A glutamate sat in the middle of the site, on a helical stretch crowded with other acids. It belonged to our target, the virus protein phiCh1-VP15, and our binder was a nanobody. Every structure and outcome here was computed, so treat them as plausible predictions that no experiment has checked.

The target: MIDNYEDRNREQTLNAAGDFSGDRLEEFLEYEREHKNRKTVIEPLERELLTVTTTGRNYVAGLWFDSMSEEKVVRRTTRVEQAIEREELREVD

The starting nanobody: DVQLVESGGGVVQPGGSLRLSCVASGYTVSSLSSGWYRQAPGKEREKVAHIYRSGFTDYADSAKGRFTISRDESKNTVYLQMNSLRPEDTAAYYCRALSLMLKLEYWGQGTLVTVSS

Predicted complex (target, then binder):
């Protein structure tokens, strides 16, 4: 999951996850919950994830949606946040 | 619409093997994380094996080296191959599908595995 997971402290773990995509980050959070289960790792990383859907277009902010009902878990990026601001994506709670 | 149906349980002697199947319907099996859990009488349900959406696998210490989780997208099925079975593996085995961020959790009804001489 992350190289040397067992030997990494909180800060080292957060740094290693720093550029994970939304899919990889969500997968790592599932792993962390089943292993060390550290709130100080889980809570900051969960805040980096959001669930979005398209408001109409099939291709938005580098994401392909098959329908307006499809929800995707993504990492907060400038591109995603701009798409939400422009109402091309909508955050789902 | 979502349904998980386990099969493949039964009675087997110690040292034997079984393959459990979990057929998913209502979603594509690789779109969620999947796992096998078990519960023996009087015990809490415990994780046995987990396969993440990426295909990465993780096992409980009691299962390592003996059990293998896998999936077959063409059959929309998750498997648990159980080898070198022991009496302490006797339990009801449950398939689980999960997404933490989408707040989705699905369970099958379970399949019974009995290991006895």
């Amino acid at each position: 999951m992350i190289d040397n997971y067992e030997d990494r402290n909180r800060e080292q773990t957060l740094n290693a996850a720093g550029d994970f995509s939304g899919d990889r980050l969500e997968e790592f959070l599932e792993y962390e919950r089943e292993h060390k289960n550290r709130k100080t790792v889980i809570e900051p990383l969960e805040r980096e994830l959001l669930t979005v859907t398209t408001t109409g277009r099939n291709y938005v902010a580098g994401l392909w949606f098959d329908s307006m009902s499809e929800e995707k878990v993504v990492r907060r990026t400038t591109r995603v946040e701009q798409a939400i601001e422009r109402e091309e994506l909508r955050e789902v709670d | 619409d979502v349904q998980l149906v386990e099969s493949g349980g039964g009675v087997v002697q110690p040292g034997g093997s079984l393959r459990l199947s979990c057929v998913a319907s209502g979603y594509t099996v690789s779109s969620l994380s999947s796992g096998w859990y078990r519960q023996a009488p009087g015990k809490e349900r415990e994780k046995v094996a987990h396969i993440y959406r990426s295909g990465f696998t993780d096992y409980a210490d009691s299962a390592k080296g003996r059990f293998t989780i896998s999936r077959d997208e063409s059959k929309n099925t998750v498997y648990l191959q159980m080898n070198s079975l022991r009496p302490e593996d006797t339990a009801a085995y449950y398939c689980r599908a999960l997404s933490l961020m989408l707040k989705l959790e699905y369970w099958g009804q379970g399949t019974l595995v009995t290991v006895s001489s």

With each chain numbered sequentially rather than by an antibody scheme, that glutamate was E30. Around it lay the target's D23, E26, E27, Y31, R33 and E34, and farther out its M1, H35, L49 and V73. Each swap was made in the nanobody, on the running best, and judged against it.

We began in CDR3 with M101->L. The methionine lay against the target's E26, L49 and V73, and its backbone hydrogen-bonded to E26. Predicted binding after the swap was reduced. Leucine kept all three neighbours but lost the hydrogen bond, perhaps because a branched side chain settled less easily than flexible methionine.

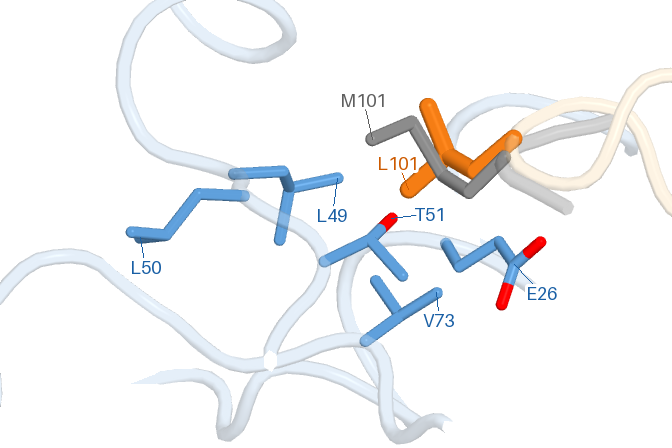
M101->L near the target's E26, L49 and V73, with the old side chain gray, the new one orange and target residues blue. Throughout, dashed lines are the polar contacts of just the one model drawn; the discussion ignores those that don't recur across predictions.

Next came Y52->H in CDR2, where tyrosine touched the target's M1, E27, E30 and Y31. The short version: likely much worse binding. The variant could not be placed with confidence, so we could only infer that the smaller ring covered this patch poorly.

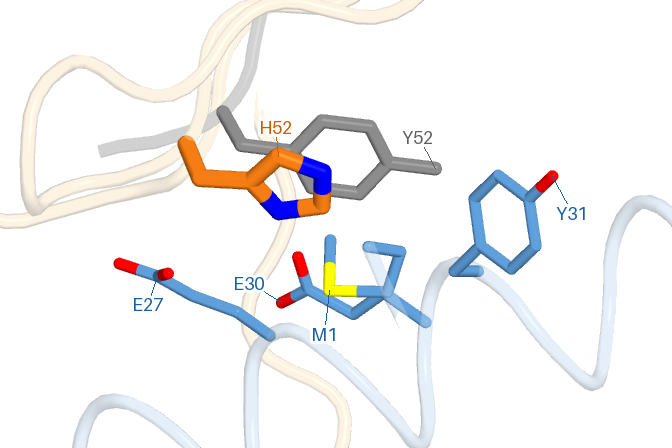
Y52->H with the target's M1, E27, E30 and Y31.

L98->S changed a CDR3 leucine that only grazed the target's E30. With this swap, binding was likely to be comparable. Serine made no lasting contact, while the binder's L100 gained a backbone hydrogen bond to E30. The leucine had apparently contributed little.

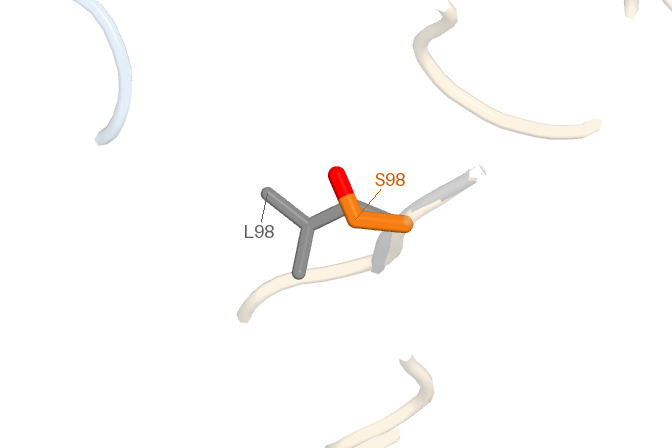
L98->S, with no target residue near enough to draw.

L98->F put a ring in place of that same marginal leucine. The change left predicted affinity about where it was. Phenylalanine rested on the target's E30 and a few contacts formed elsewhere, but the binder's K47 lost its salt bridge to the target's E34, so gains and losses may have cancelled.

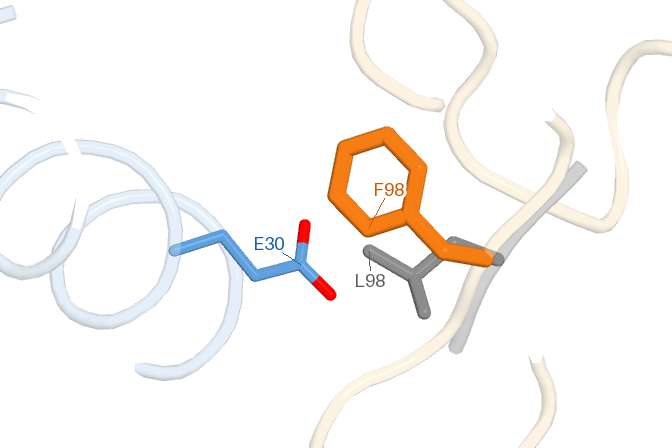
L98->F beside the target's E30.

Then came a pair, F56->W/L100->D. The phenylalanine had leaned on the target's M1 and Y31, the leucine on its E30 and R33. Modelled binding was reduced, and no reliable pose emerged. Tryptophan may have been too bulky, or aspartate repelled by E30; the pair could not tell us which.

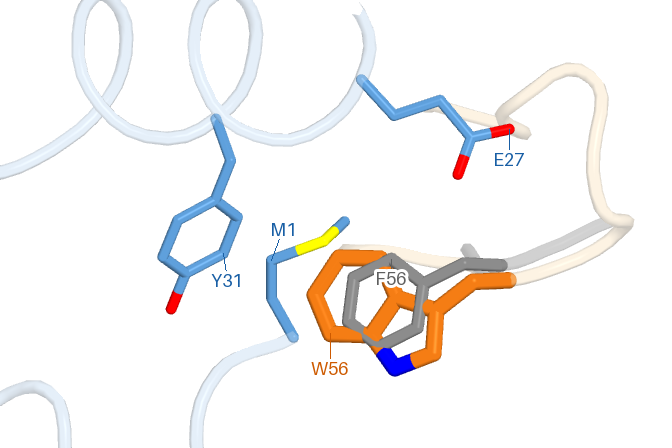
F56->W with the target's M1, E27 and Y31.

In CDR1, S33->T replaced a serine hydrogen-bonded to the target's E30. In short, likely better binding, and this became the running best. Threonine kept the bond, and its extra methyl group may have steadied the hydroxyl. Elsewhere the binder's H50 met the target's E34 and its L100 reached L29, although the K47 salt bridge went.

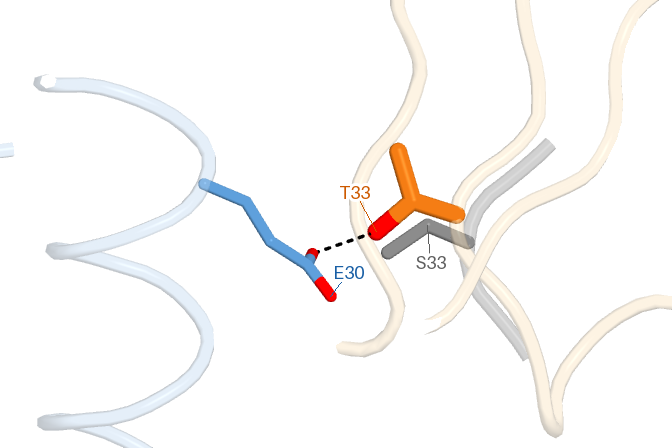
S33->T beside the target's E30.

With T33 in place, we revisited L98->S, the leucine still just brushing the target's E30. Binding was expected to be comparable. Serine brushed E30 too, again suggesting that leucine's bulk mattered little here.

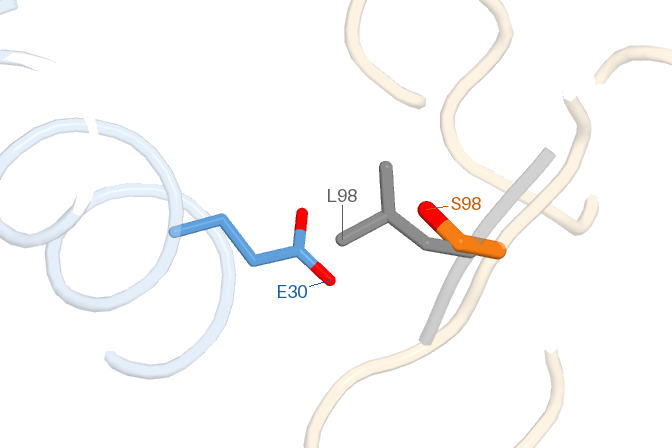
L98->S beside the target's E30.

Y52->H also returned on this background, removing the tyrosine that spanned the target's M1, E27, E30 and Y31. The change sharply decreased predicted affinity. Once more there was no trustworthy pose; threonine at 33 had evidently not made this tyrosine dispensable.

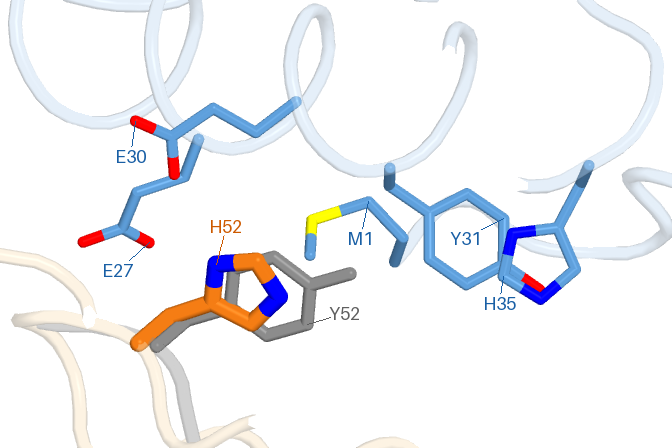
Y52->H among the target's M1, E27, E30, Y31 and H35.

Y52->L offered those four target residues an aliphatic side chain instead. Predicted binding was greatly reduced, and the pose was again uncertain. Since neither histidine's small ring nor leucine's greasiness sufficed, the patch probably needed tyrosine's broad face, and possibly its hydroxyl.

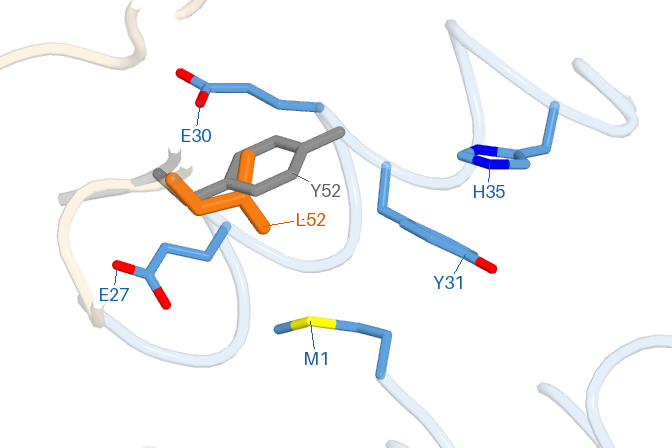
Y52->L among the target's M1, E27, E30, Y31 and H35.

Back in CDR3, L102->Y replaced a leucine that now only skimmed the target's E26, T51 and E71. The short version: likely no change. Tyrosine settled against the target's V73. The binder's Y37 and R53 gained hydrogen bonds while its S99 lost one, apparently an even trade.

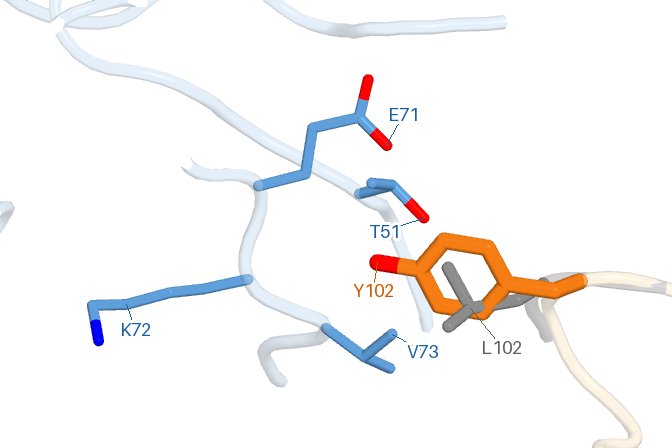
L102->Y near the target's T51, E71, K72 and V73.

R53->K/L98->F changed two loops at once. The CDR2 arginine formed salt bridges with the target's E26 and E30, and the leucine lay at the fringe of E30. With both swaps, binding was likely to be better, and both were carried forward. Lysine bridged the target's D23 and E26, phenylalanine covered E30, and the binder's K103 hydrogen-bonded to the backbone of the target's D93. L98->F alone had been neutral on an earlier background, but lysine was never tried alone, so the credit stayed with the pair.

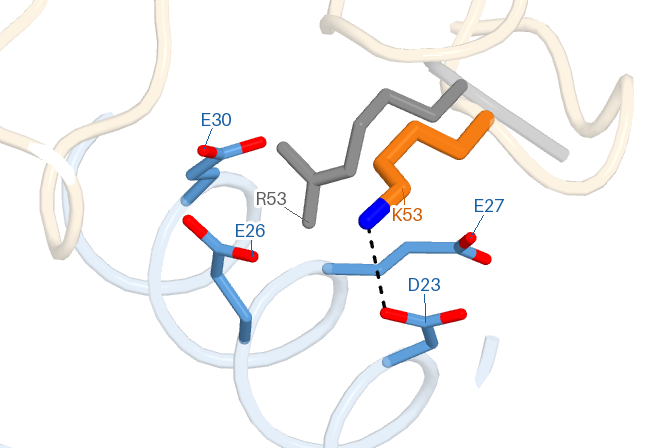
R53->K facing the target's D23, E26, E27 and E30.

D58->W replaced a CDR2 aspartate that nestled against the target's Y31 and H35 and hydrogen-bonded to the latter. The swap decreased computed affinity by a wide margin. Tryptophan kept those contacts, although the bond from the binder's K103 to D93 disappeared. The local contacts did not explain so large a drop.

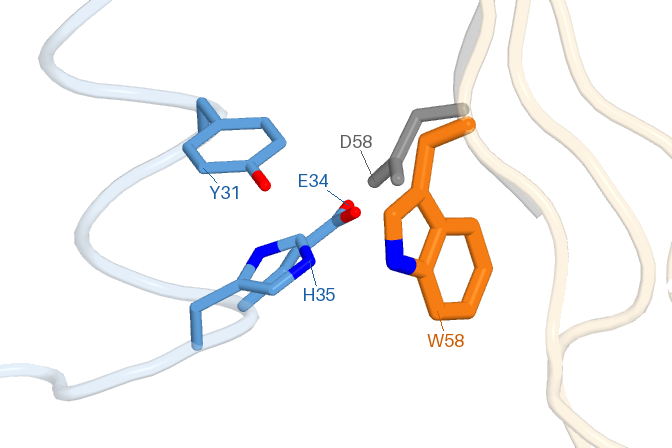
D58->W with the target's Y31, E34 and H35.

L100->H altered a leucine that lay across the target's E30 and R33, its backbone bonded to E30. Predicted binding was essentially unchanged. Histidine kept the backbone bond and added a hydrogen bond to R33, but side-chain packing on E30 was lost, as was the bond from the binder's T33 to E30. One polar contact may simply have paid for another.

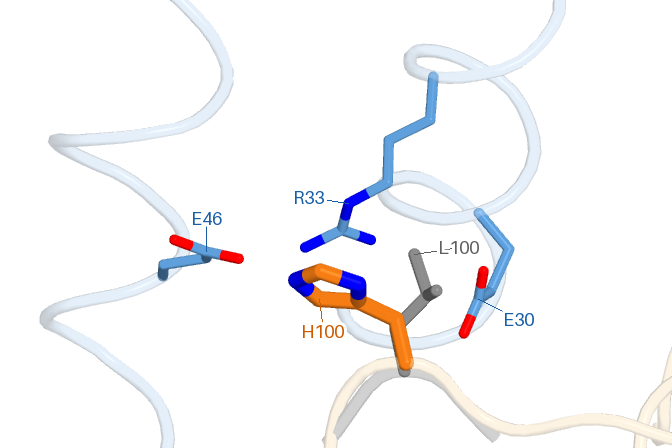
L100->H near the target's E30, R33 and E46.

F56->Y added a hydroxyl to the ring resting on the target's M1 and Y31. In brief, likely no change in binding. Tyrosine kept both contacts and hydrogen-bonded to the backbone of M1. That bond may have been worth little more than the bonds to water it replaced.

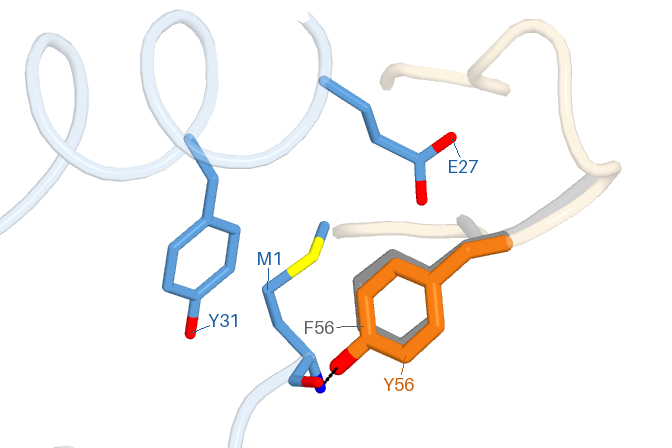
F56->Y with the target's M1, E27 and Y31.

D58->Q returned to the aspartate beside the target's Y31 and H35. With glutamine there, binding was likely to be far poorer. The local contacts survived, but the binder's Y52 slipped off E30 and Y31, and its L100 lost the backbone bond to E30. Both replacements at 58 were larger and uncharged, so aspartate's compactness or charge may have held the interface in register.

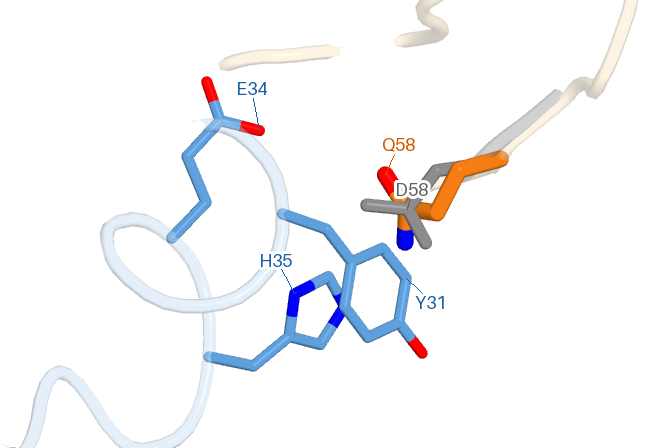
D58->Q with the target's Y31, E34 and H35.

S99->R replaced a CDR3 serine hydrogen-bonded to the target's E26. The change increased predicted affinity and joined the running best. Arginine lay along E26 and formed salt bridges with both it and D23, while the binder's L100 regained contact with the target's L29. A long, positive side chain plausibly suited this cluster of acids better than a short hydroxyl.

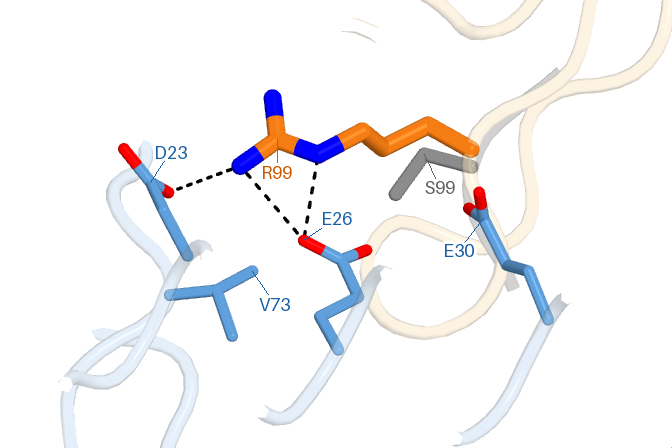
S99->R near the target's D23, E26, E30 and V73.

We then retried L100->H, with the leucine now touching the target's L29, E30 and R33. Modelled binding stayed about level, so leucine remained. Histidine again hydrogen-bonded to R33, but it gave up packing on L29 and E30, and the binder's R99 lost its bridge to D23. This looked like another even exchange.

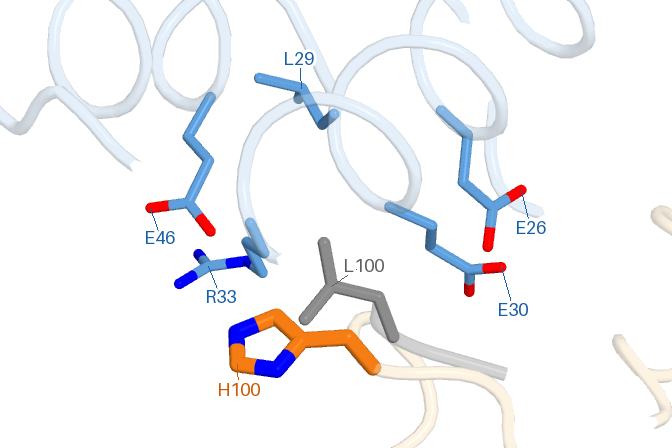
L100->H among the target's E26, L29, E30, R33 and E46.

The best design overall carried S33->T/R53->K/L98->F/S99->R. It was predicted to bind far better than the starting nanobody, with moderate confidence in the modelled interface.

Its sequence: DVQLVESGGGVVQPGGSLRLSCVASGYTVSSLTSGWYRQAPGKEREKVAHIYKSGFTDYADSAKGRFTISRDESKNTVYLQMNSLRPEDTAAYYCRAFRLMLKLEYWGQGTLVTVSS

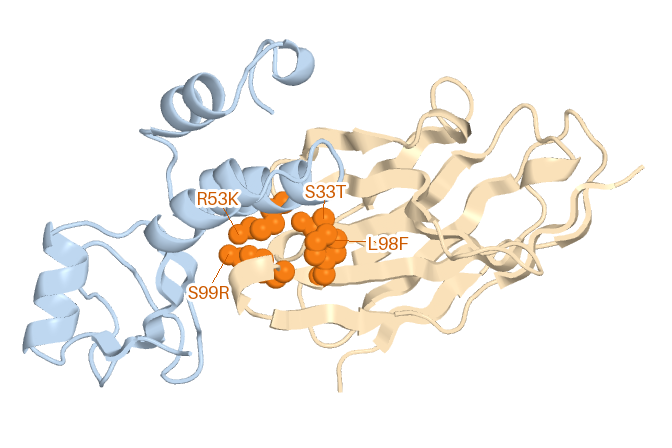
The final complex, with the target pale blue, the binder pale orange and the changed side chains as orange spheres.

So what did this target want from a binder? The predictions favored positive side chains facing its D23 and E26: arginine at binder position 99, and lysine at 53, which arrived together with phenylalanine at 98. They favored threonine at 33 to hydrogen-bond with the target's E30, tyrosine at 52 across M1, E27, E30 and Y31, aspartate at 58 beside H35, and methionine at 101 against L49 and V73.

Other positions were more forgiving. Predicted binding held with phenylalanine or tyrosine at 56, leucine, serine or phenylalanine at 98, leucine or histidine at 100, and leucine or tyrosine at 102, so an extra contact did not guarantee a gain. Above all, the predictions argued against smaller side chains at 52 and larger, neutral ones at 58, and less strongly against leucine at 101 or the combination of tryptophan at 56 with aspartate at 100.